# A nanobody against a colicin D immunity domain

A leucine ringed by charged side chains lies in the middle of a largely helical site on the target, a colicin D immunity protein domain-containing protein from Thermaceae. The binder is a nanobody of 121 residues. All structures and effects on binding described here are computed predictions, and none comes from an experiment.

Target sequence: MFHPTRLTPYLELLEEFIADRLPADVFQAHLRTLWASDTTRYPLEVRRRLEHLVAYPDPAEGSSAVELKLEADRVRLELQDLFPG

Starting nanobody: QVQLVESGGGLVQAGGSLRLSCAASGYISDNAYVGWFRQAPGKEREGVAAMRNDGGLILYADSVKGRFTISRDKGKNTVYLQMDSLKPEDTATYYCAADIKGGGFFSTRQWGQGTQVTVSS

Predicted structure:
């Protein structure tokens, strides 16, 4: 059974990355580890959004993570809209 | 559909400043993103600075943090990039971009034509 609290580790990780508290490679590794160990049956709308970030291409060496942070912020807001409160 | 027109590029010596402007024609929602990207010859386009149009998120590439400032004037529907302490490695074509259909993974990004910034040593 899915409970919105299952999203808490993801939302916390997204917030840390957006706030520049994590490098992009650390964020992506942690996100992929969370996802790989997660056995929750998510609604399709949630799964699509998390899978999009898990599969997101690694930023090129020396390039900024701005694009990935924009996608992270978008996913965070959309997940919060699906489960307000 | 939004049209984006960049201006303010040019030739400047290292240590100098430039201010880029991006005038938008059309509505950009508050939850959309606007930003500046750049591409040097032979390199991939990279994000430089971006913001959510409501002002709630502002992002910078590590290479420009502390030197560049993104801002906007909602009344003029214009986004700015103030570039200070310019370095030769900042030389690139700078593009304004906006996510016009915001809110979804598949929102459409619109791009300006670009403005050249050249920083001489």

Residues are numbered sequentially along each chain, without an antibody numbering scheme. The central leucine is target L70, and its neighbors include E67, K69, D73 and R74. The nanobody meets this surface with its three CDR loops and part of its framework. At each step a script edits the current lead, initially the starting nanobody, and the result is compared with that lead.

## The R74 edge and the CDR2 patch

Step 1 is S107->N in CDR3, where the serine forms a hydrogen bond with target R74. The edit is predicted to be harmless but brings no gain, so the current lead stays. The asparagine rests against R74 without the hydrogen bond, which suggests that this particular bond is dispensable.

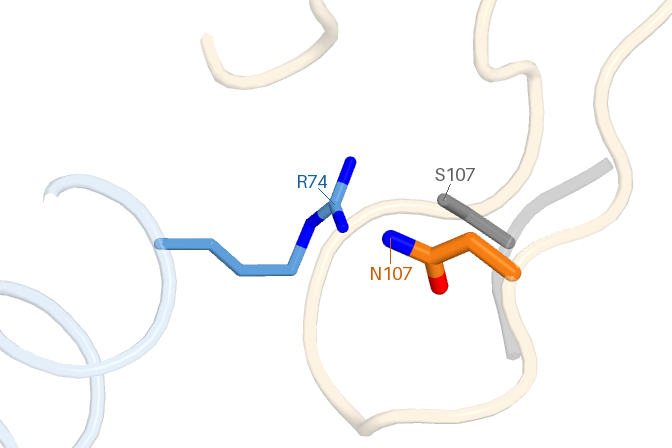
S107->N beside target R74, with the old side chain in gray, the new one in orange and target residues in blue. In every panel, a dashed line is a polar contact in that particular model; the text counts only contacts that most of the models share.

Step 2 makes L59->W/G104->A. Binder L59, in CDR2, lies against target K69 and L70, while G104, in CDR3, only grazes target R74. The predicted effect is neutral, and neither edit is kept. W59 retains the leucine's partners, reaches target I18 and D73, and forms a hydrogen bond to the I18 backbone; A104 has no lasting contact. Meanwhile, binder Y33, R52 and L57 lose their packing against target R74, L77 and D73, respectively. The larger ring may simply gain about as much as its neighbors give up.

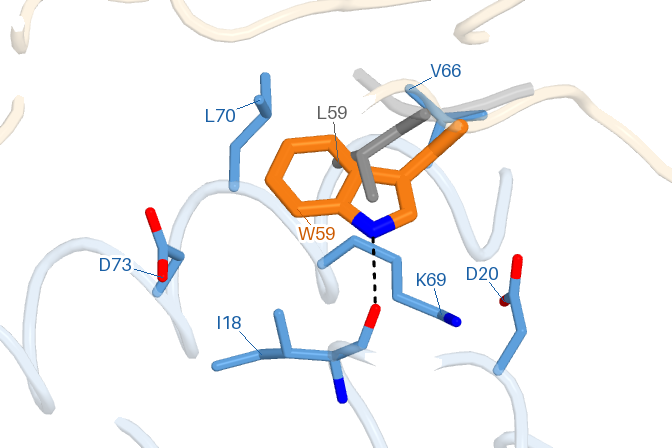
L59->W among target I18, D20, V66, K69, L70 and D73.

Step 3 is L57->K/L59->E. The two CDR2 leucines form a greasy patch, with L57 against target I18 and D73, and L59 against target K69 and L70. The pair is computed to be strongly unfavorable and is discarded. The nanobody can no longer be placed reliably, so there are no new contacts to describe. Although each new charge has an opposite one nearby on the target, covering I18 and L70 with nonpolar side chains probably matters more. This step cannot divide the cost between the edits.

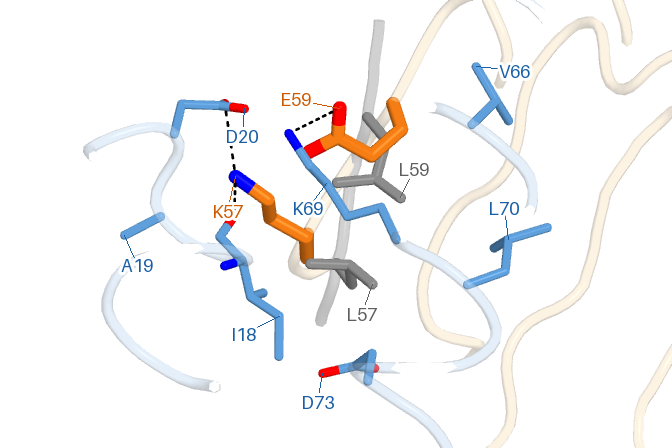
L57->K/L59->E with target I18, A19, D20, V66, K69, L70 and D73.

## CDR1 and CDR2 around L70

Step 4 combines Y33->W/I58->T. Binder Y33, in CDR1, sits against target L70, D73 and R74 and forms hydrogen bonds with D73 and the R74 backbone. Binder I58, in CDR2, makes no consistent contact. The modelled interface deteriorates, and the current lead is retained. W33 touches only L70, T58 remains out of contact, and the backbone hydrogen bond from binder G47 to target S64 disappears. The bulkier ring, lacking tyrosine's hydroxyl, is the likelier cause, although a contribution from T58 cannot be excluded.

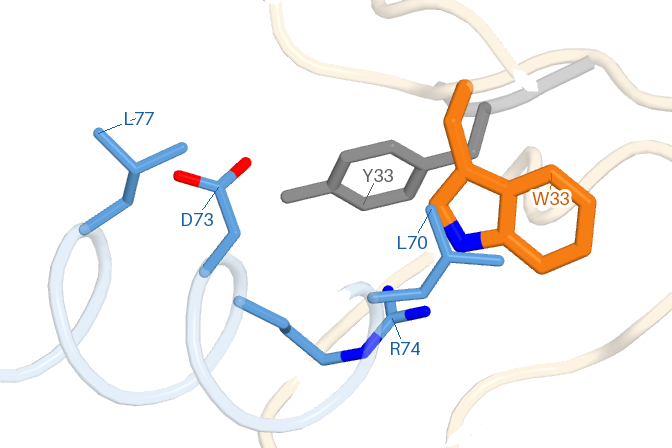
Y33->W with target L70, D73, R74 and L77.

Step 5 changes the same tyrosine alone, Y33->R, removing the ring and hydroxyl that engage target L70, D73 and R74. This edit is expected to hurt and is dropped. R33 still lies along L70 and R74 and makes a salt bridge with D73, but the hydrogen bond to the R74 backbone is gone and binder R52 loses contact with target L77. Since R52 already pairs with D73, a second arginine may add little, while a flexible chain may fill the space less well than a flat ring.

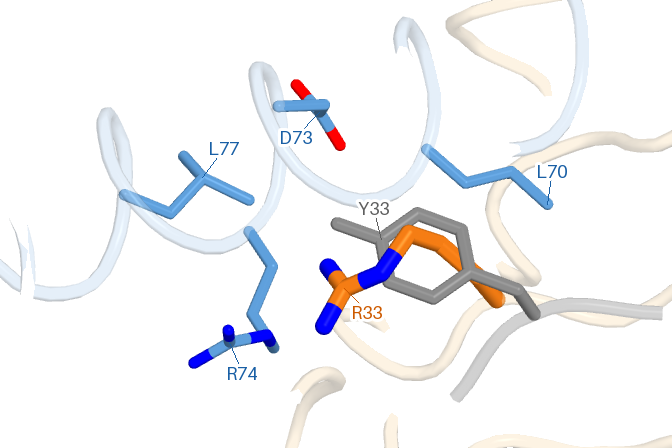
Y33->R next to target L70, D73, R74 and L77.

In step 6, L59->Q replaces the leucine that covers target K69 and L70. The predicted effect is negative, so the leucine stays. Q59 touches K69 and forms a hydrogen bond with it, but leaves L70. Binder G47 also loses its bond to target S64, R52 its contact with target L77, and K65 its salt bridge with target D20. A hydrogen bond to a surface lysine, which water can also satisfy, seems a poor exchange for hydrophobic contact at the center of the site.

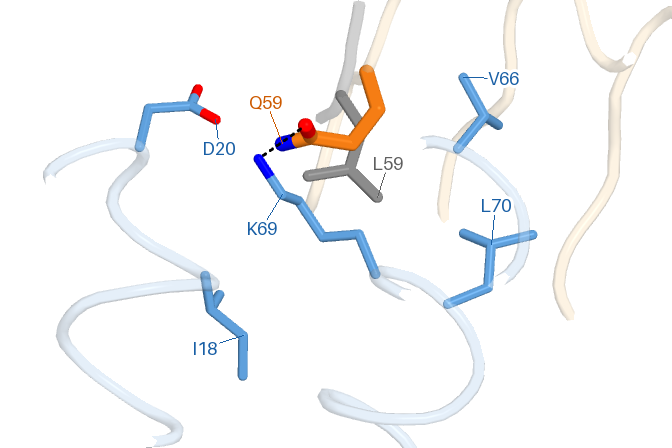
L59->Q with target I18, D20, V66, K69 and L70.

## CDR3 and the central contacts

Step 7 makes D99->G/F106->I in CDR3. Binder D99 forms a salt bridge with target R74, and F106 just brushes target R48. Together the edits are computed to make little difference, and they are not carried forward. G99 has no persistent partner, whereas I106 settles against target E67 and E71. Binder F105 leaves target R49 and H52, gaining contact with L70 and a backbone hydrogen bond to E71. The loop appears able to find another arrangement, which may compensate for the missing salt bridge.

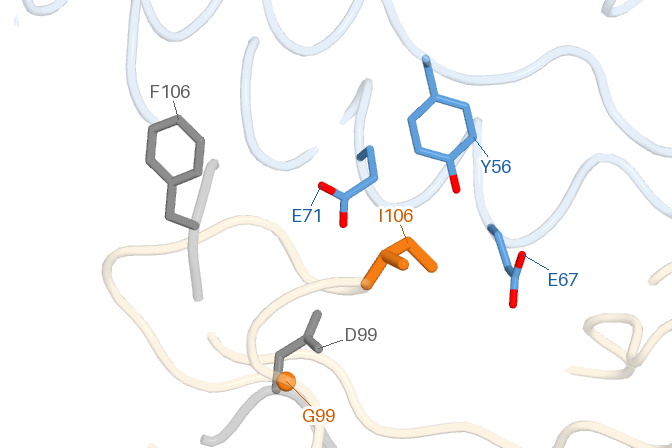
D99->G/F106->I with target Y56, E67 and E71, the old binder being superimposed on the new pose.

Step 8 is R52->F/L59->V in CDR2. Binder R52 makes a salt bridge with target D73 and leans on L77, though it also lies near the like charge of target R76. L59 rests on target K69 and L70. The predicted effect is strongly negative, and both edits are rejected. No dependable binding arrangement emerges. Phenylalanine cannot pair with D73, and valine may be too short to cover L70, so either edit or both could be responsible.

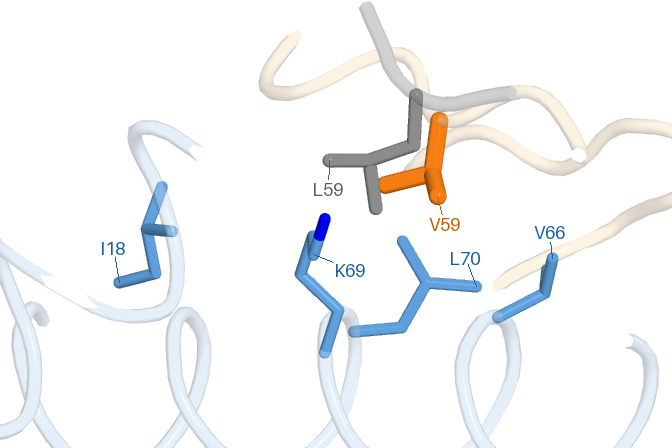
L59->V with target I18, V66, K69 and L70.

Step 9 introduces A50->K/S107->D. The methyl group of binder A50, in CDR2, touches target L70, and S107 has its hydrogen bond to target R74. The combination is predicted to be very harmful and is set aside. The position of the nanobody again becomes uncertain. A long, charged lysine probably fits badly where an alanine meets L70. Aspartate would seem more compatible with R74, but it also lies near acidic target residues, and neither edit is tested alone.

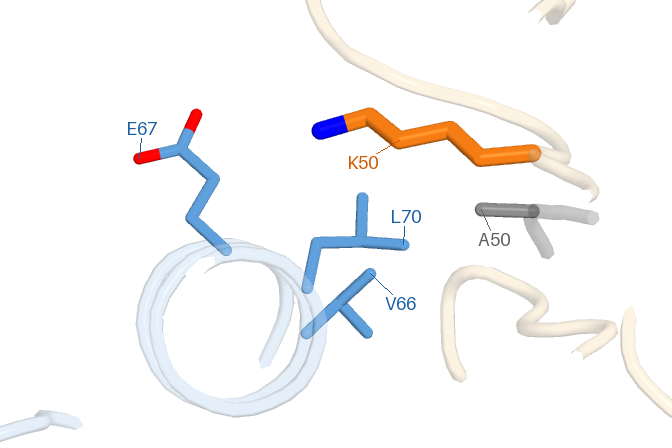
A50->K facing target V66, E67 and L70.

Step 10 is F105->R, at a CDR3 phenylalanine whose ring lies against target R48, R49, H52 and V75. The modelled interface is about as good as before, and the current lead is unchanged. R105 makes no sustained contact, as might be expected of a positive charge facing arginines. That the ring can be lost so cheaply suggests that this peripheral patch contributes less than its extent implies.

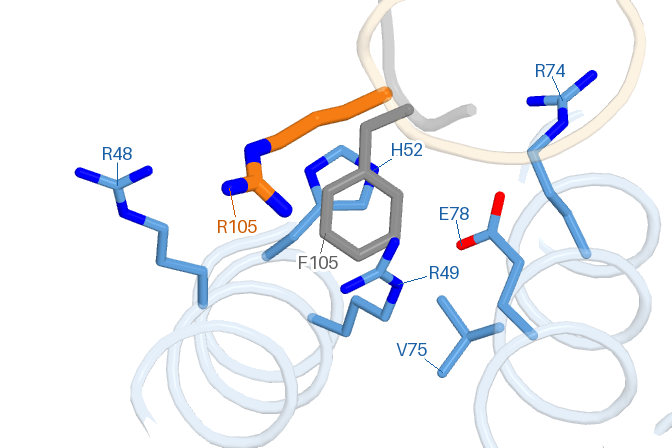
F105->R near target R48, R49, H52, R74, V75 and E78.

Step 11, Y33->V, shortens the CDR1 residue that spans target L70, D73 and R74 and bonds to the latter two. The edit is expected to hurt severely and is not kept. The prediction yields no trustworthy placement of the nanobody. Valine has neither the reach nor the polar tip of tyrosine and probably leaves a gap in the core. Tryptophan and arginine, which both still reach L70, cost less.

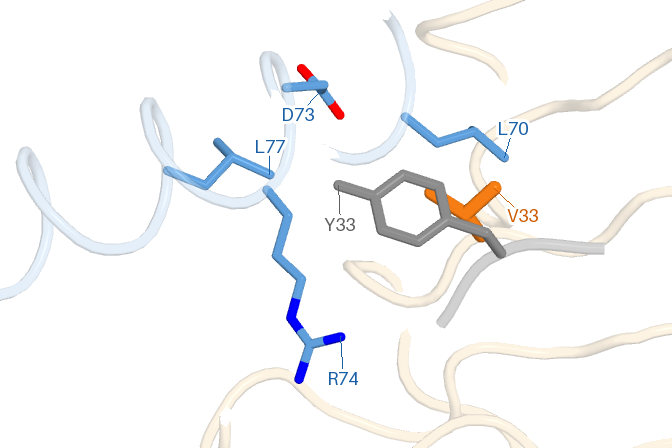
Y33->V with target L70, D73, R74 and L77.

Step 12 pairs F105->L/R109->W in CDR3. Binder F105 contacts target R48, R49, H52 and V75, while R109 forms a salt bridge with target E67 and sits near the positive charge of target R74. The predicted effect is negligible, so the current lead stands. L105 keeps contact with R48, R49 and H52, and W109 lies against target L70. Framework R45 of the binder takes up a salt bridge with E67, which may explain why the loss of R109 is tolerated.

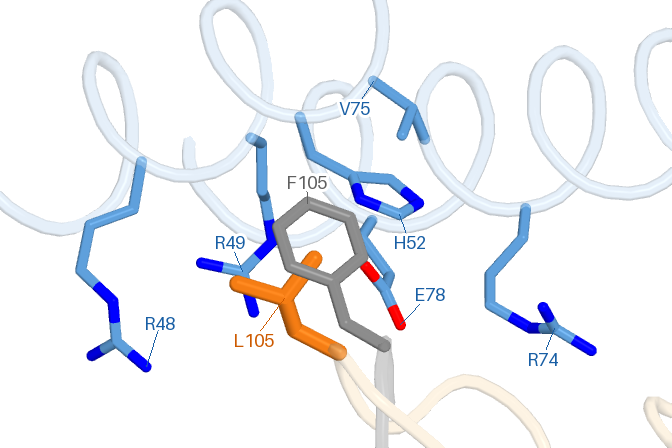
F105->L with target R48, R49, H52, R74, V75 and E78.

## The K69 and D73 side of the site

Step 13 is Y33->F/L59->F. The tyrosine touches target L70, D73 and R74 and supplies hydrogen bonds, and the leucine covers target K69 and L70. The result is computed to be unfavorable, and both original residues remain. F33 stays against L70 and D73 but loses R74 and the hydrogen bonds. F59 keeps the leucine's partners and adds target I18 and V66, while binder R52 and L57 lose their packing against target L77 and D73, respectively. Because a large ring at position 59 is tolerated in step 2, the missing hydroxyl is the more likely cause, though the edits are not separated.

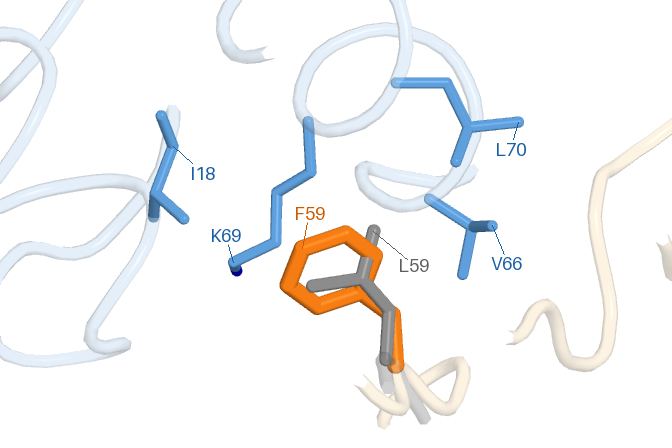
L59->F with target I18, V66, K69 and L70.

Step 14 makes L59->E on its own, again replacing the leucine over target K69 and L70. It is predicted to be harmful and is discarded. E59 forms a salt bridge with K69 and touches target V66, but gives up L70 and comes close to the negative charge of target D20. The nanobody shifts: its E46 meets target S63, its G47 loses the bond to target S64, and its F105 leaves target R49 and H52. As with glutamine, a polar link to K69 apparently cannot make up for losing contact with L70. The loss is milder than in step 3, suggesting that L57->K adds to the damage there.

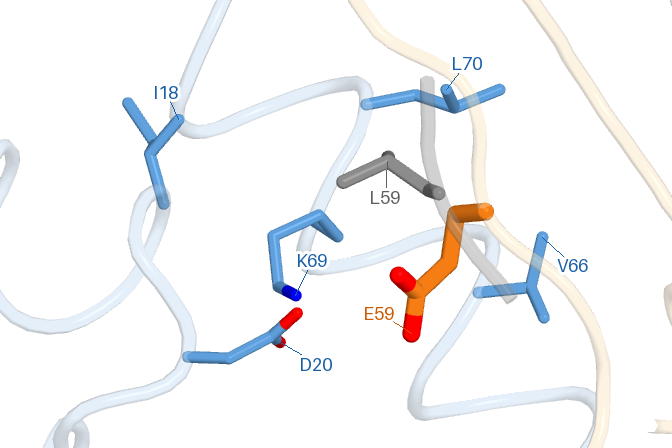
L59->E among target I18, D20, V66, K69 and L70.

## The periphery of CDR1 and CDR3

Step 15 is N31->I, at a CDR1 asparagine with no regular target contact. The predicted effect is positive, and this variant becomes the current lead. I31 has no regular contact either, so the contacts do not explain the gain. An influence on the shape of the loop that carries Y33 is possible but unproven.

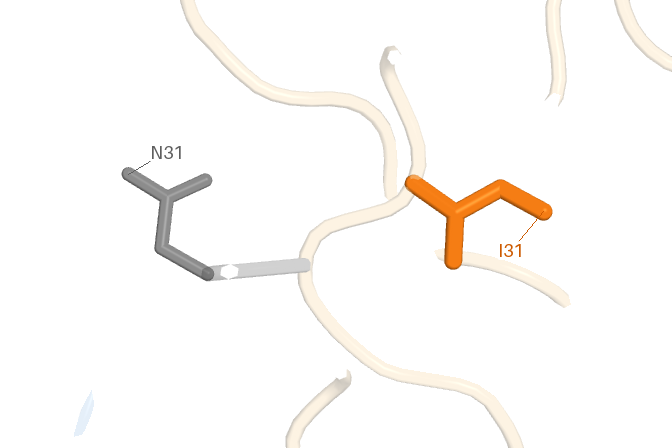
N31->I, with the old binder superimposed on the new pose and no target residue near enough to be drawn.

Step 16 adds F105->V/F106->S. In the current lead, which carries I31, binder F105 rests on target R48 and R49, and F106 has no stable partner. The modelled interface improves, and both edits are carried forward. V105 touches R48 and forms a hydrogen bond through its backbone with target R74, while S106 only skims target H52 and R74. Binder S107 gains a hydrogen bond to target E71, and R109 now lies against target E67. Removing the neighboring rings may let CDR3 settle more closely against the helix, but neither edit can be credited alone.

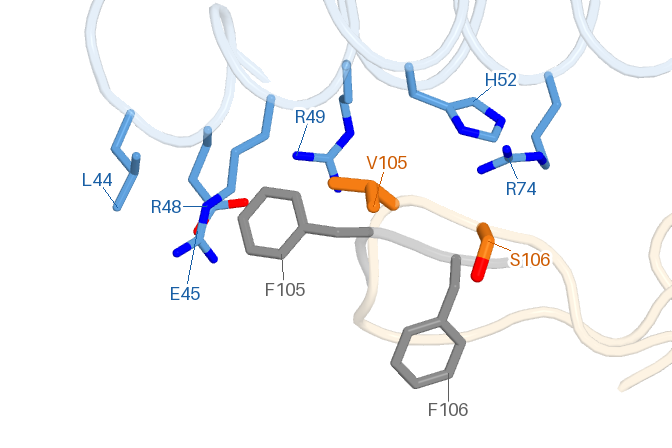
F105->V/F106->S with target L44, E45, R48, R49, H52 and R74.

Step 17 is S107->T, at a serine that now bonds to target E71 and rests against target R74. The edit is expected neither to help nor to hurt, and the serine is retained. T107 preserves the hydrogen bond to E71 but not the contact with R74. The shared hydroxyl presumably serves the same role, with no benefit from the extra methyl group.

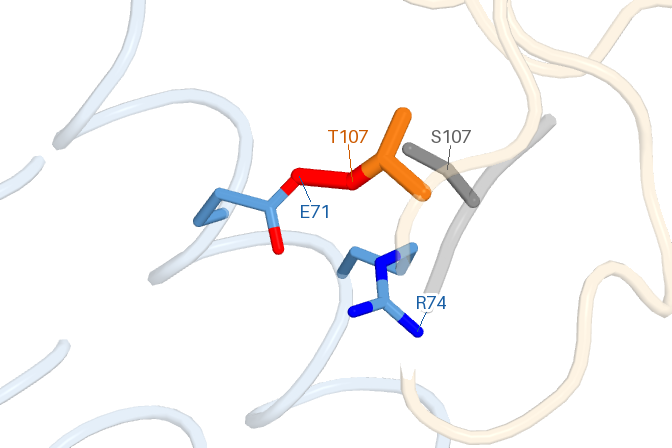
S107->T beside target E71 and R74.

## The resulting complex

The best design overall comes from step 16 and carries N31->I/F105->V/F106->S. Its predicted binding is far better than that of the starting nanobody, and its interface is modelled with confidence.

Final nanobody: QVQLVESGGGLVQAGGSLRLSCAASGYISDIAYVGWFRQAPGKEREGVAAMRNDGGLILYADSVKGRFTISRDKGKNTVYLQMDSLKPEDTATYYCAADIKGGGVSSTRQWGQGTQVTVSS

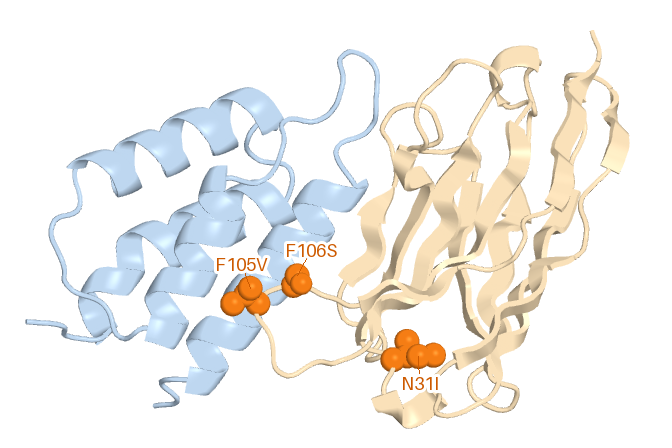
The whole final complex, with the target in pale blue, the binder in pale orange and the side chains that differ from the start as orange spheres.

## What the target wants from a binder

The predictions favor a close, mostly nonpolar cover over target L70, with polar partners at its edge. Binder position 33 is best served by tyrosine, whose ring meets L70 while it bonds to target D73 and the R74 backbone. Position 59 needs a hydrophobic side chain that reaches L70: leucine suits it, and tryptophan appears tolerated. A small A50, a nonpolar L57 against target I18, and R52 paired with target D73 also seem worth preserving, although each is tested only alongside another edit.

The framework completes the modelled interface, with F37 against target E67, E46 and G47 bonded to target S64, and K65 paired with target D20. CDR3 is more adaptable. Here the predictions favor the smaller V105 and S106 together, with serine or threonine at 107 to meet target E71, and the best design keeps R109 paired with target E67. Isoleucine is also preferred to asparagine at position 31, for no reason evident in the contacts.

The predictions argue against replacing Y33, especially with a short side chain, and against putting charged or polar residues into the nonpolar patch over L70. On this highly charged surface, a new salt bridge or hydrogen bond is not expected to help when it costs contacts in the core.